# Designing a nanobody against a PadR domain

The starting design is a 124-residue nanobody placed against a PadR-family transcription regulator N-terminal domain-containing protein from Micrococcaceae.

Target sequence: MPAETGGFPRYPGTWQRALLPMCLLAGLENGSNHGYALAKKLEERGFSPLKGATLYPALGKLEEAGYIRGAWKEGRGAPGRKVYALTASGRERLRTLRMLWDSFQSTVSRPHEQ

Starting nanobody: QVQLQQSGGGLVQAGGSLRLSCAASGRNFRIYETGWFRQAPGKEREFVGGISMITGRTTYADSVRGRFTISRDDAKATVYLQMNSLKPEDTAVYYCATQLVIEEDGKEEDEVIWGQGTQVTVSS

Folding the sequences together gives this model.
């Protein structure tokens, strides 16, 4: 599905804010990255533009919880950036959140008839 | 536009102390991360230490842990590197680098900028 402009978000803002921690963990699943790149990847997938005032506190909370770790990495010919990677507990947390999301999505999408 | 101004370097004898400053100036910016780097003659640039402006957490390279301390003054948009128990091997040009967001006309732009560099020379 094509992404829309920032004036007409593809997904409800309340959903985006609630799921941001899981999406940040998922963005680190296949390798480390810096915060700006994570935000741009989410935007490419249909998130509204992610402001630094939302992004960096969310990353900070994940780091304080021990789900990600940051390290400064040297850039080739460019200033270094702080780069994040999942910890072992972060991978476990992501797995749990995905299972809970699958269950919750089913609950919300179907009438509870049984 | 946002600029970083470094200060506080110089010549000091081994065992001495220096404090480096990295002050940001400009309009409509917010700093999220600051790192300190150094480059000795004939060597590659290396990480010295960093601070998260969100959590206050600091990290240090092993070669300086216990001797260098990073602190900040948010009112002055300034980050400090306190260097104690200096050794001749600490002689280098020291750089600060910041990851920041500049807001202009309702849009945000992430940038990383360097300070101009400050020479620290530790004599034996």
């Amino acid at each position: 599905m094509p992404a829309e402009t920032g004036g007409f978000p593809r997904y409800p803002g309340t959903w985006q804010r609630a799921l941001l921690p899981m999406c940040l963990l998922a963005g680190l699943e296949n390798g480390s990255n810096h915060g700006y790149a994570l935000a741009k990847k989410l935007e490419e997938r249909g998130f509204s533009p992610l402001k630094g005032a939302t992004l960096y506190p969310a990353l900070g909370k994940l780091e304080e919880a021990g789900y990600i770790r940051g390290a400064w990495k040297e850039g080739r010919g460019a200033p270094g950036r702080k780069v994040y990677a999942l910890t072992a507990s972060g991978r476990e947390r992501l797995r749990t959140l995905r299972m809970l999301w699958d269950s919750f999505q089913s609950t919300v999408s179907r009438p509870h008839e049984q | 536009q946002v600029q970083l101004q470094q200060s506080g370097g110089g010549l000091v004898q081994a065992g001495g102390s220096l404090r480096l400053s990295c002050a940001a100036s400009g309009r409509n910016f917010r700093i999220y991360e600051t790192g300190w780097f150094r480059q000795a003659p004939g060597k590659e640039r290396e990480f010295v230490g960093g601070i998260s402006m969100i959590t206050g957490r600091t990290t240090y390279a092993d070669s300086v842990r216990g001797r260098f301390t990073i602190s900040r003054d948010d009112a002055k948009a300034t980050v400090y590197l306190q260097m104690n128990s200096l050794k001749p091997e600490d002689t280098a040009v020291y750089y600060c680098a910041t990851q920041l967001v500049i807001e202009e006309d309702g849009k945000e732009e992430d940038e990383v900028i360097w300070g101009q560099g400050t020479q620290v020379t530790v004599s034996s």

Numbering runs sequentially along each chain, without an antibody scheme. All structures here are computed, and every verdict on binding comes from a predicted rating of the interface, not a measurement.

In CDR1, binder Tyr32 lies against target Gly52 and Tyr56, while binder Glu33 forms a salt bridge with target Lys82. CDR2 meets the target helix carrying Tyr56, framework aromatics cover target Trp72, and CDR3 reaches target Tyr36, Lys51 and Arg81. Each round applies several substitutions to the incumbent, the best nanobody so far.

Round 1. Arg57Asp, Gln99Arg, Val101Thr and Asp110Val come first. Binder Gln99 rests on target Trp72 and Arg81, and binder Asp110 hydrogen-bonds to target Tyr56; the other two make only glancing contact. The set is computed to be strongly unfavorable, with no reliable placement. An arginine beside target Arg81 may be repelled, though no substitution is tested alone.

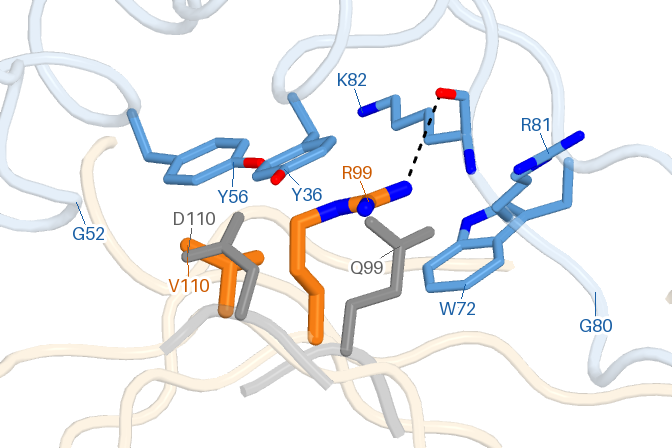
Gln99Arg and Asp110Val near target Tyr36, Tyr56 and Arg81, with old side chains gray, new ones orange and target residues blue. Each close-up shows one of several predicted models, with close polar atoms joined by dashes; the text counts only contacts that most of the models share.

Round 2. Thr34Met and Val101Ile alter residues that brush target Trp72 and Tyr56, respectively. Glu108Ile replaces a contact with target Lys51 and a hydrogen bond to the target's Gly52 backbone. The variant is superior by the score and becomes the incumbent. Binder Ile101 now presses on target Tyr56, and binder Ile108 lies among target Tyr36, Lys51, Gly52, Leu55 and Tyr56. Added nonpolar burial probably outweighs the lost hydrogen bonds.

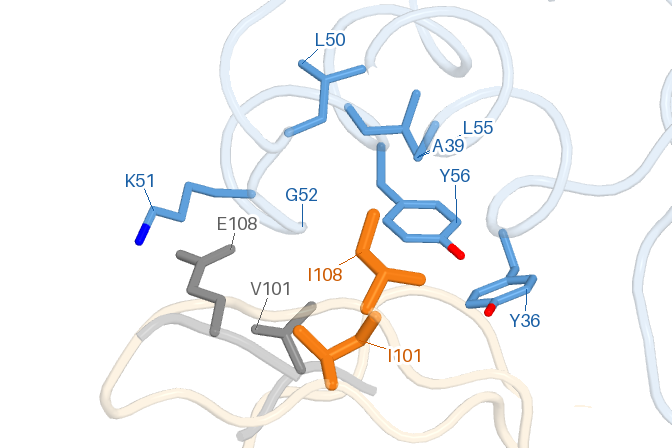
Glu108Ile and Val101Ile beside target Tyr36, Lys51, Leu55 and Tyr56.

Round 3. Gln99Asp changes a hydrogen-bond partner of target Arg81, while Gly35Ala and Asp105Asn change residues that graze target Trp72 and Lys51. By the score this is far inferior, and no dependable pose emerges. Aspartate may be too short, or the added methyl at binder position 35 may crowd the interface.

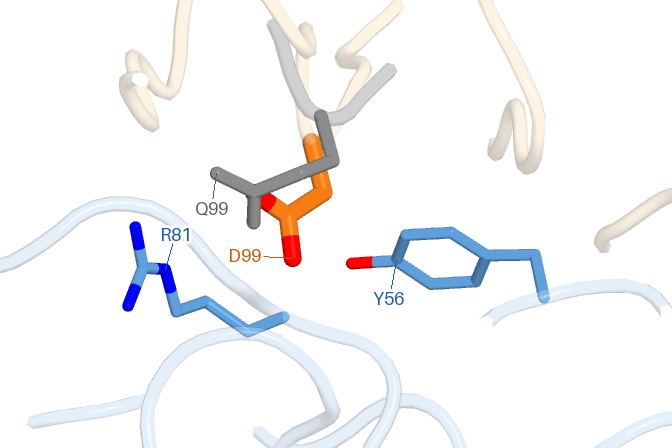
Gln99Asp with target Tyr56 and Arg81.

Round 4. The substitutions are Tyr32Arg, Ile108Glu, Glu109Ile and Asp110Tyr. Binder Tyr32 and Ile108 both cover target Gly52 and Tyr56, binder Glu109 skims target Tyr36, and binder Asp110 pairs with target Arg81. The outcome is computed to be very unfavorable, leaving the placement uncertain. Removing an aromatic ring and a salt bridge together could account for it.

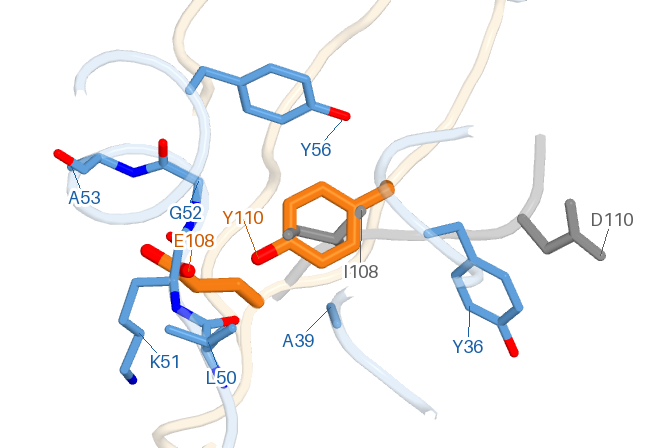
Ile108Glu and Asp110Tyr near target Tyr36, Lys51 and Tyr56.

Round 5. Gln99Glu, Asp110Gly and Val112Ser change three neighbors of target Arg81, and Ile108Glu gives up the nonpolar cluster around target Leu55. This combination is computed to be favorable and takes over as incumbent. Binder Glu99 hydrogen-bonds to target His34, Tyr56 and the Tyr36 backbone, binder Glu108 regains its original contacts, and binder Ser112 meets target Pro79. Framework Arg45 gains a salt bridge to target Glu74, although binder Glu33 loses its own to target Lys82. Smaller residues at 110 and 112 may let CDR3 settle differently.

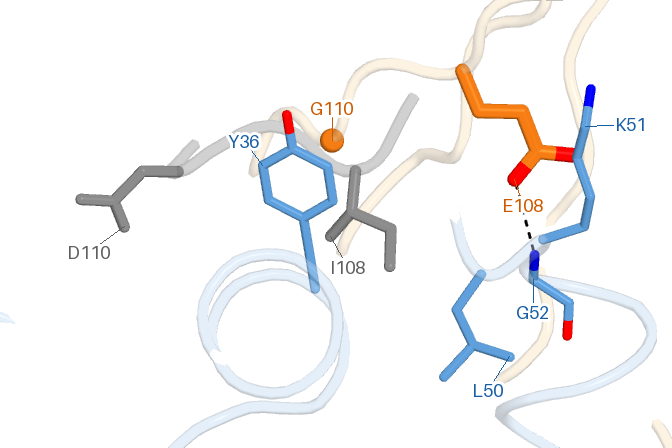
Ile108Glu and Asp110Gly near target Tyr36, Lys51 and Gly52.

Round 6. Arg57His and Gly110Met alter marginal contacts. Gly106Gln affects a backbone hydrogen bond to target Lys51, and Glu109Met replaces a hydrogen-bond partner of target Tyr36. The result is inferior by the score. Binder Met110 leans on target Tyr36, but both hydrogen bonds vanish and binder Glu99 loses its hold on that tyrosine. The new packing seems a poor trade for these polar links.

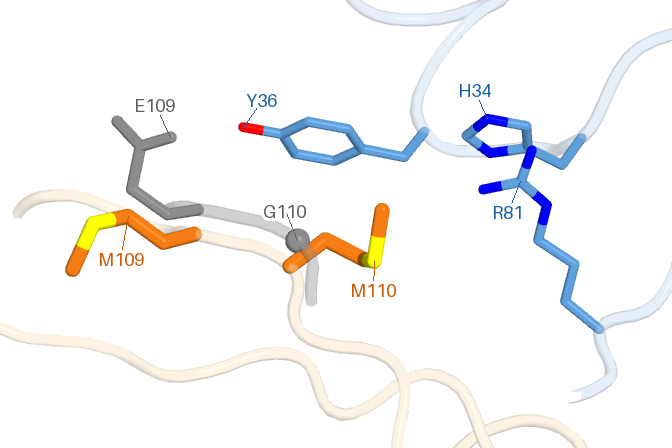
Gly110Met and Glu109Met with target His34, Tyr36 and Arg81.

Round 7. Tyr32Leu and Ile101Ser replace two residues lying on target Tyr56. They come with Lys107Tyr, at a position without steady contact, and Ile113Leu, at the edge of target Pro79. The set is computed to be highly unfavorable and cannot be placed with confidence. Thinner cover over the target tyrosine is a plausible cause.

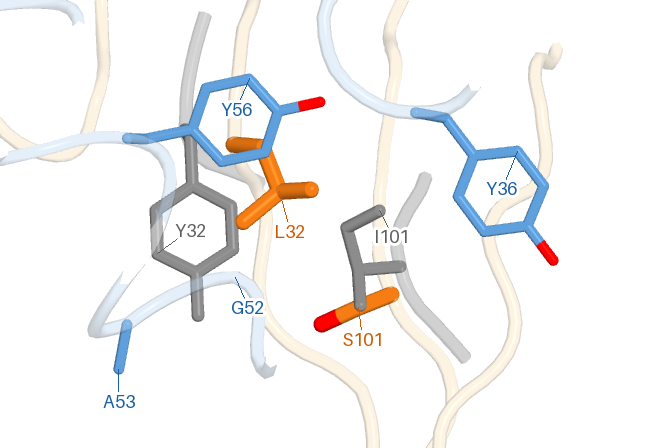
Tyr32Leu and Ile101Ser around target Gly52, Ala53 and Tyr56.

Round 8. Ile101Tyr enlarges a contact with target Tyr56, Met34Thr changes a residue grazing target Trp72, and Asp105Glu lies off the interface. The score is essentially level, so the incumbent stays. Binder Tyr101 spreads over target Tyr36, Gly52 and Tyr56, while binder Glu99 exchanges target His34 for Arg81 and the Lys82 backbone. There appears to be room for a ring, but gains and losses may cancel.

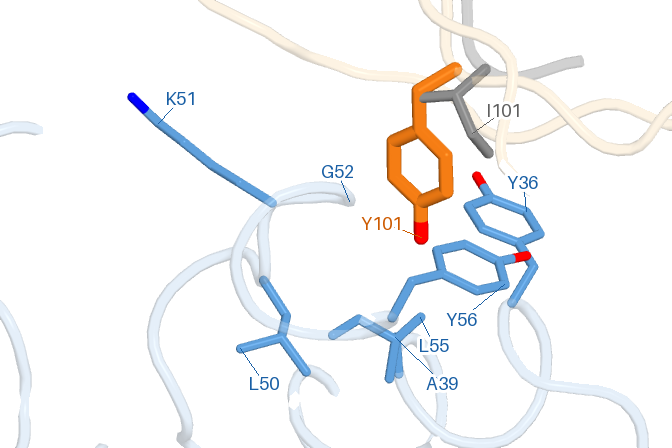
Ile101Tyr among target Tyr36, Gly52 and Tyr56.

Round 9. Ile54Val and Ile101Val shorten two residues on target Tyr56. Ser112Val changes the contact with target Pro79, and Lys107Glu has no steady partner to lose. The variant proves far inferior by the score. Binder Val54 keeps its contacts and binder Val112 adds target Arg81, but binder Val101 hardly reaches target Tyr56, and the salt bridge from binder Arg45 disappears. Looser packing and a shifted framework may both contribute.

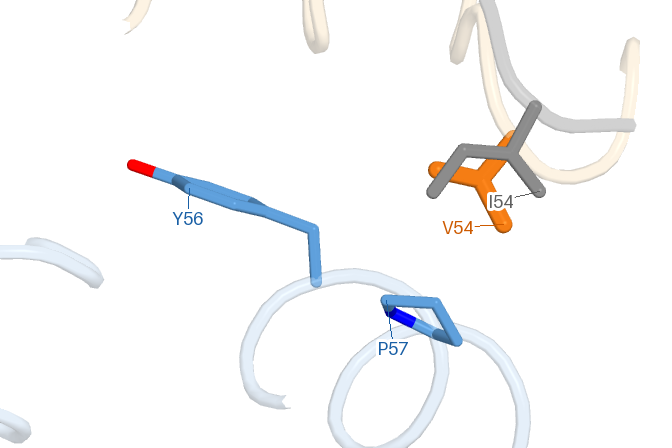
Ile54Val against target Tyr56 and Pro57.

Round 10. Glu33Asp shortens a residue that touches target Tyr56, Trp72 and Lys82 and hydrogen-bonds to target Tyr84. Gly110Phe and Ser112Val add bulk near target Tyr36 and Pro79. Together they are computed to be strongly unfavorable. Binder Asp33 pairs with target Lys82 but misses both tyrosines, and binder Arg45 lets go of target Glu74. Binder Phe110 contacts target Tyr36 and Tyr56, apparently without making up the loss.

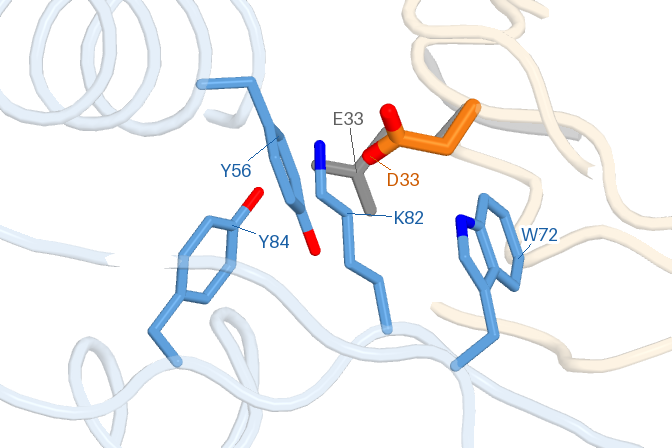
Glu33Asp with target Tyr56, Trp72, Lys82 and Tyr84.

Round 11. Tyr32Phe removes the hydroxyl from a residue that hydrogen-bonds to the target's Ala53 backbone, and Glu33Asp again shortens the partner of target Tyr84. Gly50Ser and Ala97Tyr enlarge residues near target Trp72 and Gly80. The design is far inferior by the score and lacks a trustworthy pose. Lost hydrogen bonds or crowding could be responsible, so the hydroxyl's own value remains unknown.

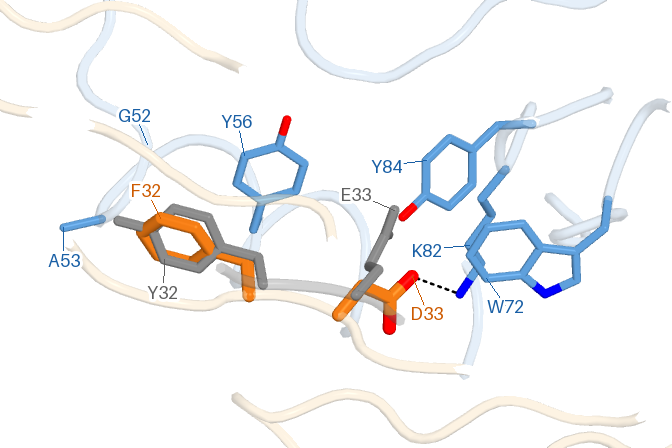
Tyr32Phe and Glu33Asp near target Ala53, Tyr56, Lys82 and Tyr84.

Round 12. Tyr32Met and Ile101Lys both alter the cover on target Tyr56. Thr59Ile changes a faint contact with target Trp72, and Gly106Trp changes the residue whose backbone bonds to target Lys51. This is computed to be very unfavorable, with no secure placement. Flexible chains, one of them charged, probably fit this patch poorly.

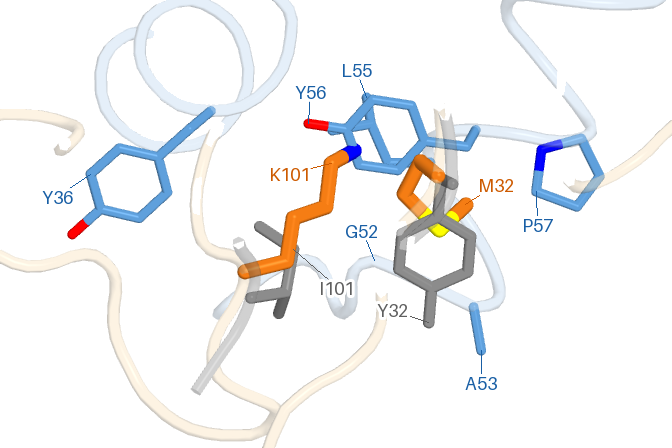
Tyr32Met and Ile101Lys near target Tyr36, Gly52 and Tyr56.

Round 13. Ile54Val trims the residue on target Tyr56 and Pro57, alongside Met34Thr near target Trp72 and two substitutions without steady contacts, Met53Leu and Asp105Glu. The variant is superior by the score, and all four are carried forward. Binder Val54 keeps both partners, binder Glu33 recovers its salt bridge, and binder Glu99 turns from target His34 toward Arg81 and the Lys82 backbone. Similar shifts occur in round 8 without benefit, so the contacts do not fully explain the gain.

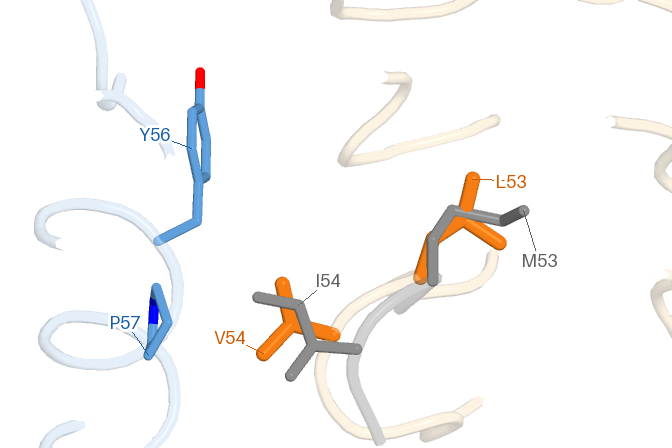
Ile54Val and Met53Leu, shown with target Tyr56 and Pro57.

Round 14. Glu109Thr and Gly110Asp change two residues hydrogen-bonded to target Tyr36, and Ser112Val replaces one bonded to the target's Gly80 backbone. Ile31Pro has no steady contact. The set is computed to be strongly unfavorable. Binder Asp110 gains a salt bridge to target Arg81 and binder Val112 lies on target Pro79 and Arg81, but all three hydrogen bonds go. Those bonds may be what seats CDR3 in this pose.

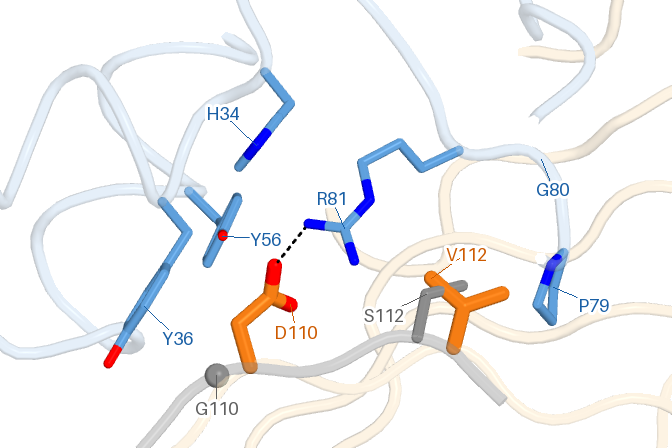
Ser112Val and Gly110Asp near target Tyr36, Gly80 and Arg81.

Round 15. Tyr32Ile, Glu99Met and Ser112Pro replace residues that hydrogen-bond to target Ala53, Tyr56 and Gly80, respectively. Arg57Asn alters a slight contact with target Glu64. By the score the result is far inferior, and its pose is unresolved. Losing three polar anchors at once is the likely reason.

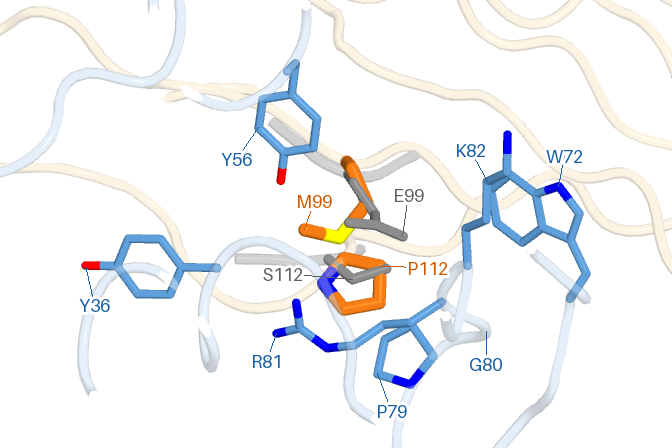
Ser112Pro and Glu99Met near target Tyr56, Gly80, Arg81 and Lys82.

Round 16. Gly35Met and Gly50Trp put large side chains where glycines skim target Trp72. Arg30Tyr changes a light contact with target Ala53, and Glu109Met removes a bond to target Tyr36. These are computed to be highly unfavorable, yielding no reliable complex. The glycines may leave space that the target tryptophan needs.

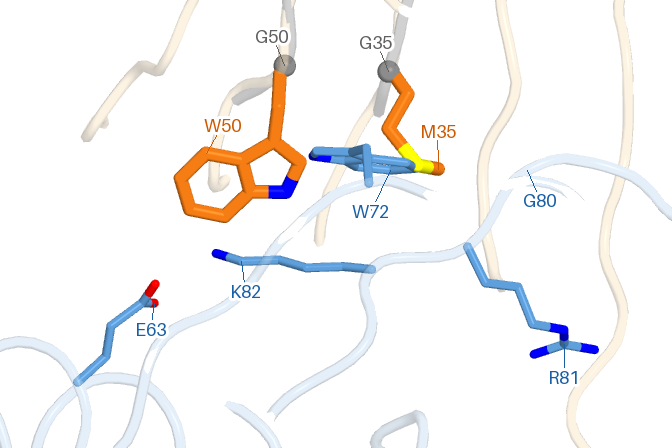
Gly50Trp and Gly35Met near target Trp72 and Lys82.

Round 17. Glu33Asp shortens the partner of target Lys82 and Tyr84, and Val54Ile enlarges the residue on target Tyr56 and Pro57. Gly110Glu and Ser112Val change residues bonded to target Tyr36 and Gly80. The variant is far inferior by the score. Binder Asp33 holds only target Lys82, and binder Ile54 only target Pro57. Binder Glu110 pairs with target Arg81, but the lost hydrogen bonds and aromatic contacts seem to matter more.

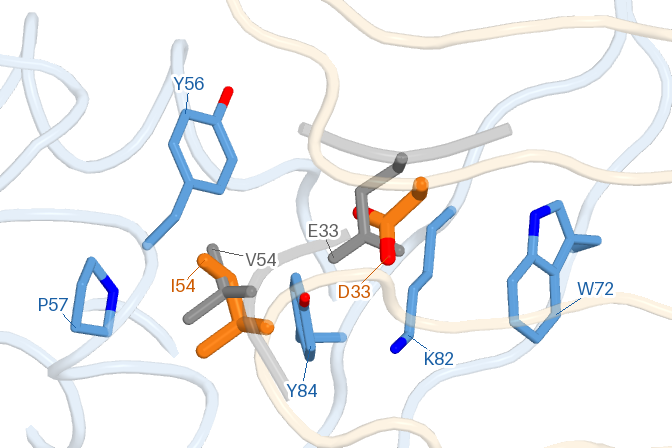
Glu33Asp and Val54Ile with target Tyr56, Pro57, Lys82 and Tyr84.

Round 18. Glu99Lys and Ser112Thr change two residues resting on target Arg81, while Gly35Thr lies near target Trp72 and Thr59Ile has no steady partner. The outcome is computed to be very unfavorable, with no credible pose. Charge repulsion at binder position 99 and crowding at 35 are both possible.

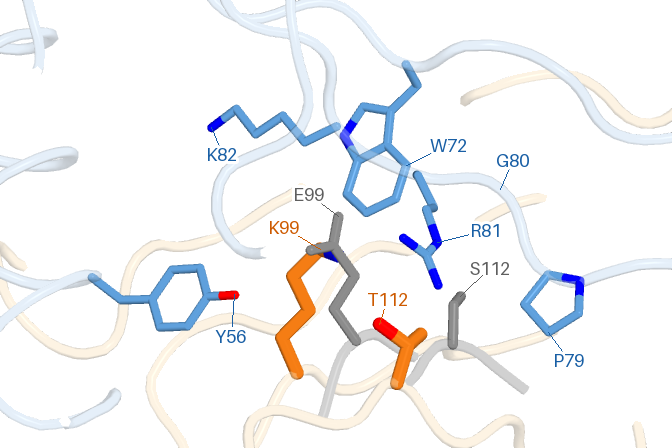
Glu99Lys and Ser112Thr near target Gly80, Arg81 and Lys82.

The best design is the incumbent from round 13, far superior to the start by the score and with a confidently predicted interface. It carries Met53Leu, Ile54Val, Gln99Glu, Val101Ile, Asp105Glu, Asp110Gly and Val112Ser.

Final nanobody: QVQLQQSGGGLVQAGGSLRLSCAASGRNFRIYETGWFRQAPGKEREFVGGISLVTGRTTYADSVRGRFTISRDDAKATVYLQMNSLKPEDTAVYYCATELIIEEEGKEEGESIWGQGTQVTVSS

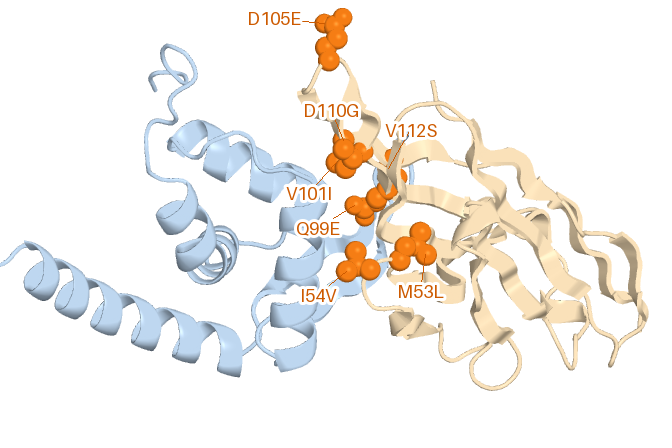
The final complex, with the target pale blue, the binder pale orange and side chains that differ from the start as orange spheres.

Because substitutions always come in groups, what this target wants is inferred from patterns. The predictions favor covering target Tyr56 with binder Tyr32, a compact nonpolar residue at 54, and isoleucine or something comparably bulky at 101. They favor glutamate's reach at binder position 33, toward target Lys82 and Tyr84, and at 99, between target Tyr56 and Arg81. In the final pose, CDR3 does best with Glu108 on target Lys51, Glu109 and Gly110 bonded to target Tyr36, and a small, polar Ser112 at target Gly80. The framework contributes too, with Phe37 and Phe47 on target Trp72, Trp114 on target Pro79, and Arg45 paired with target Glu74.

On the binder, the predictions argue against replacing Tyr32, shortening either Glu33 or Glu99, placing a positive charge at 99, or enlarging Gly35 and Gly50. Once Gly110 and Ser112 are in place, every variant that enlarges either is computed to be unfavorable, even when it gains a salt bridge.